The starting design was a 68-residue minibinder, modelled against a TfoX N-terminal domain-containing protein.

Target sequence: MPARDDVPHVDLLDRIAADFADDPEVATGTMFRSPGLRVGGKIFAFLGFEGELIAKLPRERTEELVASGVARRVVMGKRTMREWIEFPPRPDRDATLALWRDIAREAHRYVDELRRAG

Starting binder sequence: MDLDDLADRGLDLVARRARRSGLDRLAVGLPAIEVSDDRVSFEFRLIDGSRLRITFTREAVERFVAEP

Structure prediction before any mutation:
């Protein structure tokens, strides 16, 4: 059973979390024992237990990312999630951080817009 | 809210429930999701090998989404 420190790439998520340090609506937390990020109490990104970044993005954007081969869809039981998508680490750590940082910014914007609209 | 939205938004709600109840410390990996017109269910595998199912009505998910 993994503790927080046992989840791969927690250091990268911590680096990404620092990008939001000035935003009081953004908080760190957990998603099923993995570290994650919330805006207004809603999760927008978290680590999977194999060390992939999982993020919530609009459907059109997830289609683009899957088609390009950058990402894979998240499956939960027999259901393929429409707006939850996973990004495996790249071989290079800096490349992984750059990708995940960009994705986290997109996911934050999307989830923040969703909660304000509602 | 279509069935895909119910599943996506329900995941946020079950994660909050898991954190508040302590289930988050016991669950192994992501849940399996079942969704219908009036409800969404999440089945967790737990560290002791047991399974736990949590079900929300569509209305409960809709109320959660509407929270400020």
């Amino acid at each position: 059973m993994p503790a927080r420190d046992d989840v791969p790439h927690v250091d990268l998520l911590d680096r990404i979390a620092a990008d939001f340090a000035d935003d009081p609506e953004v908080a760190t937390g957990t998603m099923f024992r993995s570290p994650g990020l919330r805006v207004g109490g809603k999760i927008f990104a978290f680590l999977g237990f194999e060390g992939e970044l999982i993020a919530k993005l609009p459907r059109e954007r997830t289609e683009e990312l899957v088609a390009s081969g950058v990402a894979r869809r998240v499956v939960m039981g027999k259901r393929t999630m429409r707006e939850w998508i996973e990004f495996p680490p790249r071989p290079d750590r800096d490349a992984t951080l750059a990708l995940w940082r960009d994705i986290a910014r997109e996911a934050h914007r999307y989830v923040d817009e969703l909660r304000r609209a509602g | 809210m279509d069935l895909d939205d119910l599943a996506d938004r329900g995941l946020d709600l079950v994660a909050r429930r898991a954190r508040r109840s302590g289930l988050d410390r016991l669950a192994v990996g992501l849940p399996a999701i079942e969704v219908s017109d009036d409800r969404v269910s999440f089945e967790f595998r737990l560290i002791d090998g047991s399974r736990l199912r949590i079900t929300f009505t569509r209305e409960a998910v809709e109320r959660f989404v509407a929270e400020p």

The binder's first helix lay along the target, with D2, D4 and D5 forming salt bridges to target arginines. Binder L11, L30 and P31 gathered around the target's hydrophobic F32 and M76, while binder I33 paired backbone to backbone with target M76. All structures and outcomes here were computed, so they are plausible predictions that no measurement has confirmed. The starting design served as the first working design, and every swap was made in the binder.

## D8L + I47M

The predicted effect of D8L + I47M was negative. Binder D8 had hydrogen-bonded to the backbone of target E83, which a leucine side chain cannot do, whereas I47 had only grazed target M1. That lost bond is a possible cause, but the mutant could not be placed reliably.

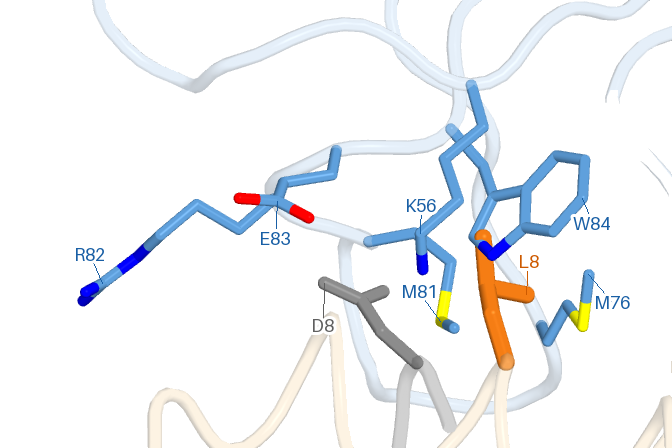
D8L overlaid on the earlier pose near target E83 and W84, with the old side chain gray, the new one orange and target residues blue. In every panel, a dashed line is a polar contact in that particular model; a bond that most other predictions lack is treated as absent in the text.

## D2S + R19Y

D2S + R19Y came out behind in the prediction. Serine gave up the salt bridge to target R59, while tyrosine stayed against target R38 and removed a pairing of positive charges. Binder D24 also lost its hydrogen bond to the backbone of target F32. The losses may have outweighed the relief of repulsion.

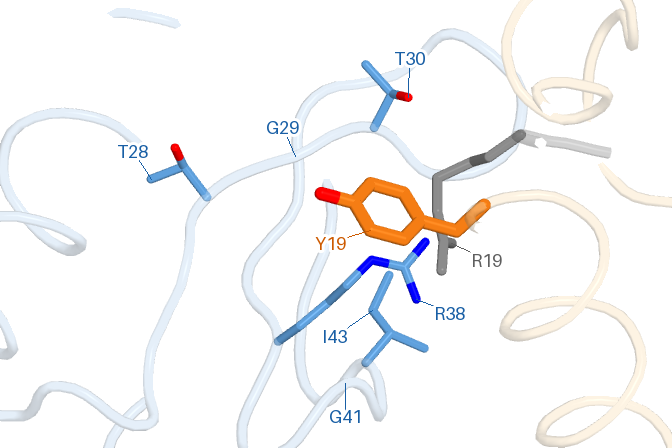
R19Y beside target G29 and R38.

## D8E + R19Y

D8E + R19Y was predicted to improve binding and became the working design. The longer glutamate reached the backbone of target R82 as well as E83, and Y19 again rested on target R38. The bridge from binder D2 to target R59 vanished here too, so it appeared dispensable. The shared tyrosine makes glutamate's reach an attractive explanation, although D8E was never tried alone.

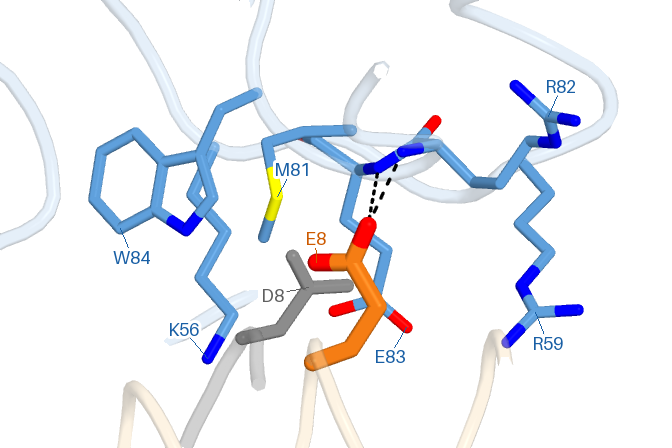
D8E next to target M81, R82 and E83.

## R16D + V28A

For R16D + V28A the predicted effect was positive, and both swaps were carried forward. Arginine had faced the like charge of target K42, whereas aspartate formed a salt bridge with it. In the binder loop, alanine largely withdrew from target M1 and F49. The charge reversal offers the simpler explanation, but either swap could have helped.

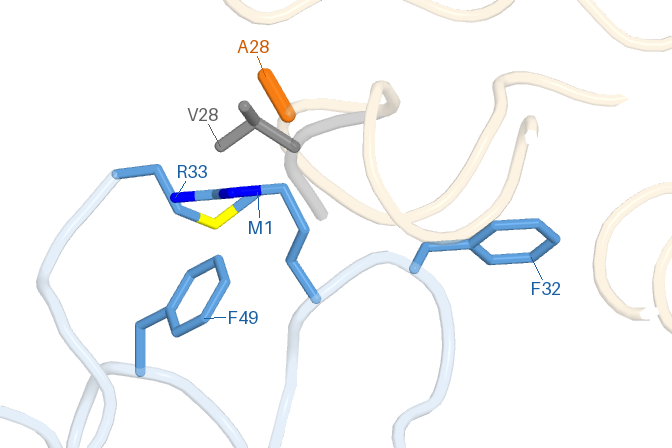
V28A near target M1 and F49.

## A28L + A32L

A28L + A32L fell far behind in the prediction. The leucines made fuller contact with target M1 and G77, respectively, which the alanines had only brushed. These contacts do not explain the setback, though both sites may suit small side chains.

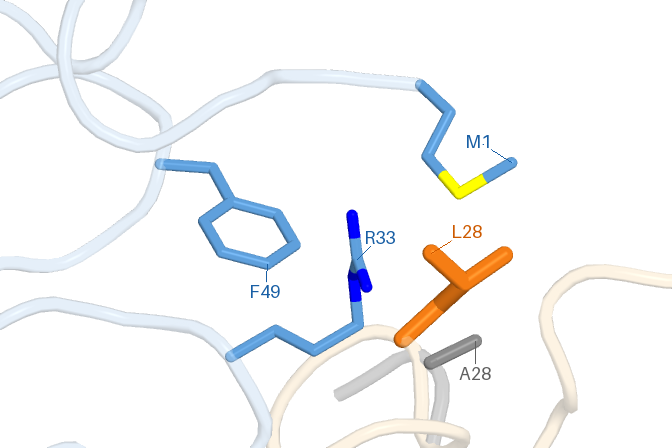
A28L with target M1, R33 and F49.

## D4R + E8H + D12M + L30M

D4R + E8H + D12M + L30M was predicted to impair binding severely, and no dependable pose emerged. The mutant removed acids that had engaged target R79, R82 and K56, and altered the leucine lying on target F32. Stripping negative charge from a helix facing basic residues probably contributed.

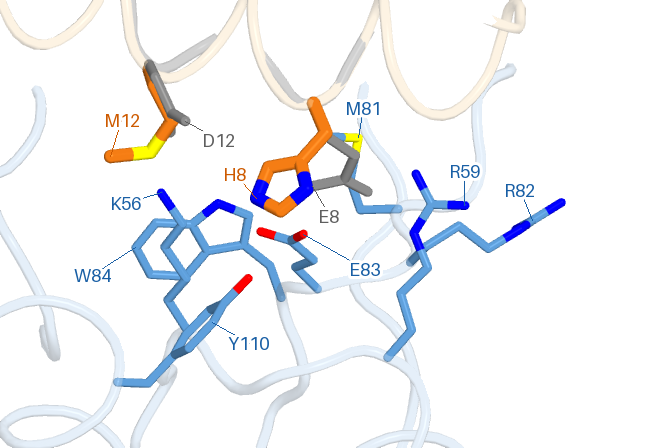
E8H + D12M overlaid on the earlier pose near target K56, R82 and E83.

## D4Q + A15L + V35Y + E67N

D4Q + A15L + V35Y + E67N came out about level in the prediction and was not kept. Glutamine lost the salt bridges to target R79 and R82, while position 15 moved its contact from target M31 to F32 and W84. Y35 still met target R79, and N67 made no lasting contact. Either the bridges were expendable or new packing compensated.

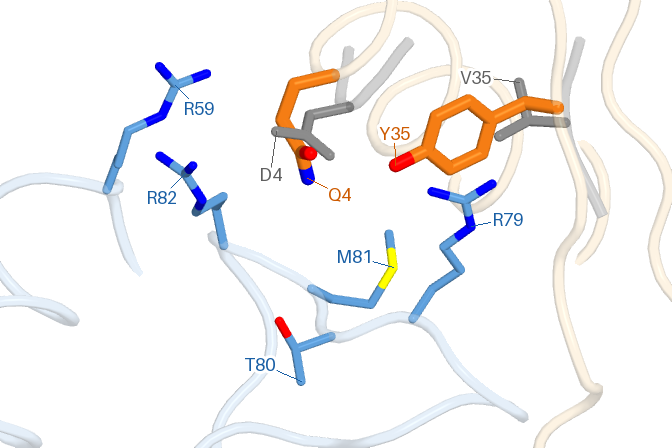
D4Q + V35Y around target R79 and R82.

## A27I + L30P

A negative effect was predicted for A27I + L30P. Isoleucine preserved the contact with target F32, but proline lost leucine's reach to target M31 and F46. Binder D24 also lost its backbone pairing with target R33, suggesting that the short, rigid proline may have disturbed the loop.

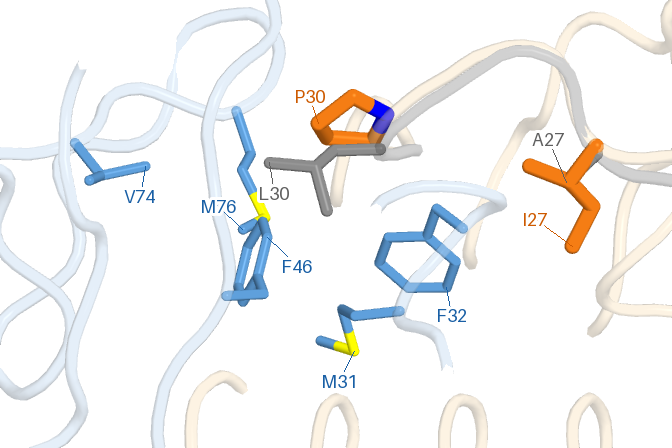
A27I + L30P beside target F32, F46 and M76.

## V14L + D16R

V14L + D16R was predicted to impair binding greatly. Leucine gained contact with target F32, but arginine turned the salt bridge with target K42 back into a meeting of like charges. This mirrored the earlier R16D mutant and strengthened the inference that position 16 suits an acid.

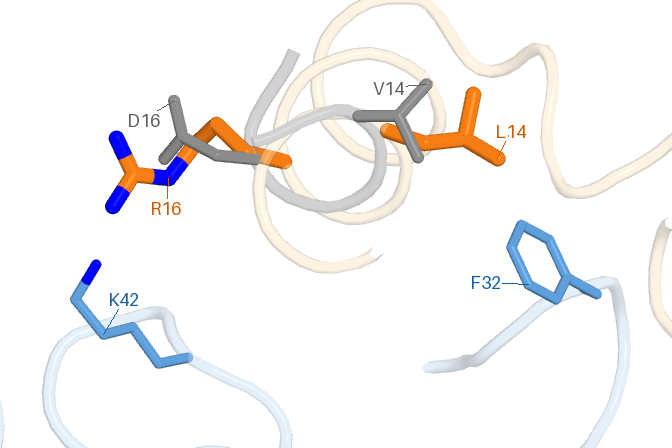
V14L + D16R with target F32 and K42.

## D4Q + A7D + A15I + I33L

The prediction put D4Q + A7D + A15I + I33L far behind, with its placement uncertain. Previously, A7 had touched target R79, A15 had touched target M31, and I33 had nestled against target M76, R79 and M81. Because D4Q had been tolerated in another combination, suspicion falls on the other swaps, without singling one out.

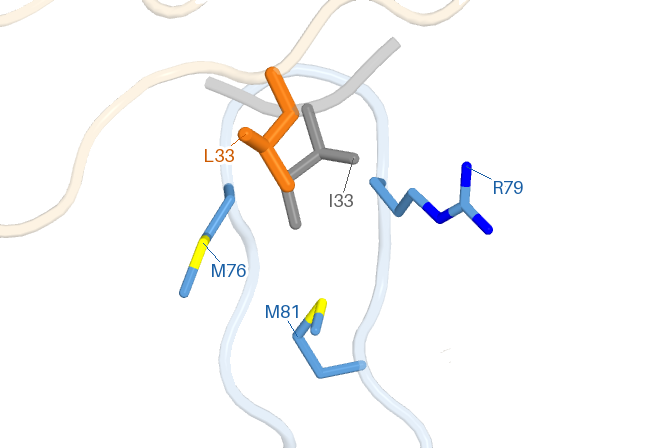
I33L among target M76, R79 and M81.

## A7R + A27R

A7R + A27R had a strongly negative predicted effect. R7 hydrogen-bonded to the backbone of target T80 but brought positive charge near target R82, and R27 abandoned target F32. Binder D4 lost its bridge to target R79, and binder D24 its hold on target T30. Long, basic side chains seemed ill suited to this arginine-rich surface.

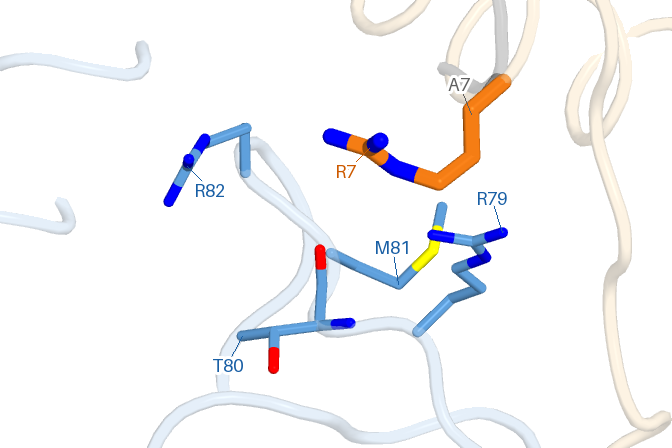
A7R near target R79, T80 and R82.

## D4H + L30F

D4H + L30F came out far behind in the prediction. Histidine replaced the salt bridges to target R79 and R82 with hydrogen bonds. Phenylalanine reached target I54 and V74 but left M31, and binder A18 lost touch with target F32. Since a neutral residue had once been tolerated at position 4, a poor fit of the ring at 30 is plausible, though unproven.

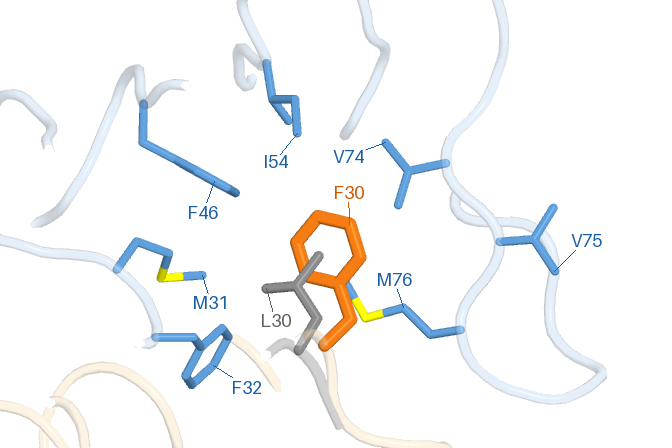
L30F among target F32, F46, I54 and V74.

## L3S + D16P + A32R + P68T

The predicted effect of L3S + D16P + A32R + P68T was sharply negative. Proline removed the salt bridge to target K42 and may have strained the helix, while R32 pressed against target G77. Little changed for S3, which skimmed target R79, or T68, which remained on target G118.

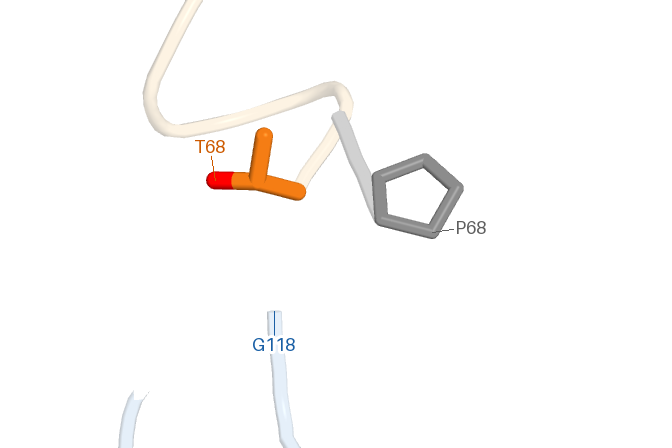
P68T beside target G118.

## A27V + I47L + V65L + P68N

A27V + I47L + V65L + P68N came out ahead in the prediction and became the working design. V27 stayed on target F32 and added a hydrogen bond from its backbone to target R33, while binder L11 also gained contact with that phenylalanine. L47 remained against target R33, L65 made no lasting contact, and N68 left target G118. A snugger fit around target F32 and R33 may explain the gain.

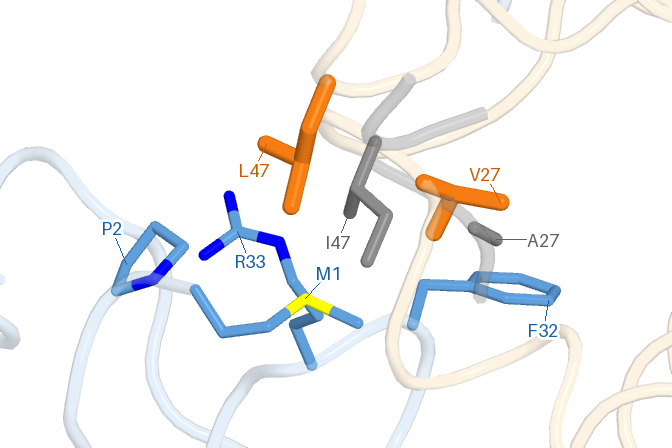
A27V + I47L near target F32 and R33.

## R25Q + L26Y + V27D + N68D

R25Q + L26Y + V27D + N68D was predicted to impair binding badly. Q25 and Y26 only grazed target R33, D27 kept valine's contacts, and D68 met target G118. However, binder D24 lost its packing and hydrogen bond with target F32. Placing another carboxylate beside that hydrophobic ring may have unsettled the loop.

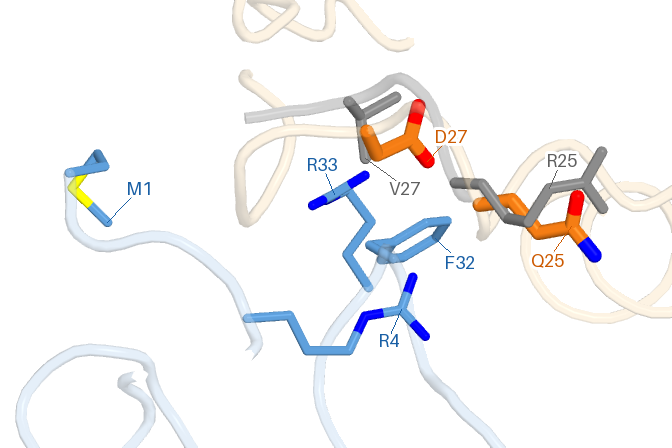
R25Q + V27D with target F32 and R33.

## G10A + A18G

G10A + A18G finished behind in the prediction. Position 10 had no persistent target contact before or after, while glycine at 18 removed the methyl group lying on target F32. That lost packing, or glycine's tendency to loosen helices, could account for the result.

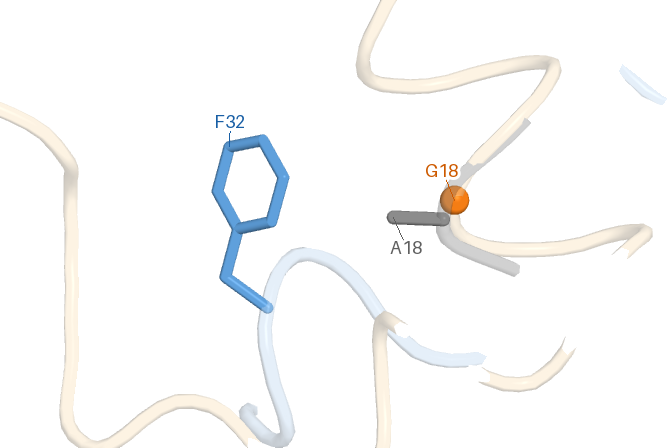
A18G next to target F32.

## What the target wants

The best design carried D8E + R16D + R19Y + A27V + V28A + I47L + V65L + P68N. It came out far ahead of the start in the prediction, with a confidently modelled interface.

Final binder sequence: MDLDDLAERGLDLVADRAYRSGLDRLVAGLPAIEVSDDRVSFEFRLLDGSRLRITFTREAVERFLAEN

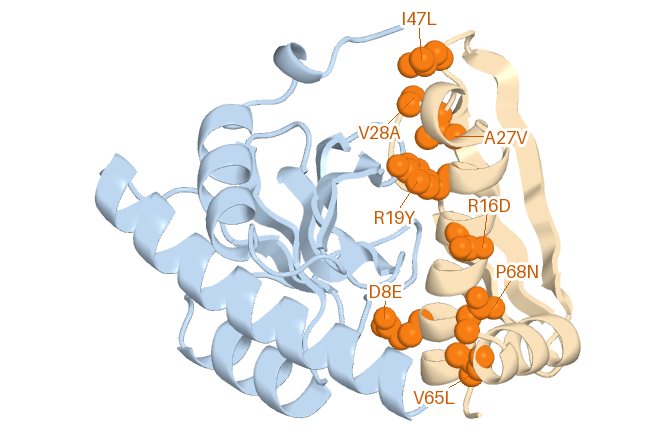
The final complex, with the target pale blue, the binder pale orange and side chains that differ from the start as orange spheres.

The predictions favored a close hydrophobic fit around target F32 and M76, supplied by binder L11, A15, A18, V27, L30, P31, I33 and F44. Hydrogen bonds framed it, from binder E8 to the backbone of target R82 and E83, from binder D24 to target T30, F32 and R33, and between the backbones of binder I33 and target M76.

They also favored acids along the first helix facing the target's basic residues, with a neutral Y19 against target R38. Binder D4, D5 and D12 formed salt bridges, though D4 was replaceable in one mutant. Aspartate seemed preferable at 16, even though its bridge to target K42 was not among the final contacts.

Because swaps always came in groups, the cautions remain inferences. The predictions disfavored charges at binder positions 7 and 27, bulk at 28 and 32, leucine or histidine at 8, arginine or proline at 16, glycine at 18, and each replacement tried for L30.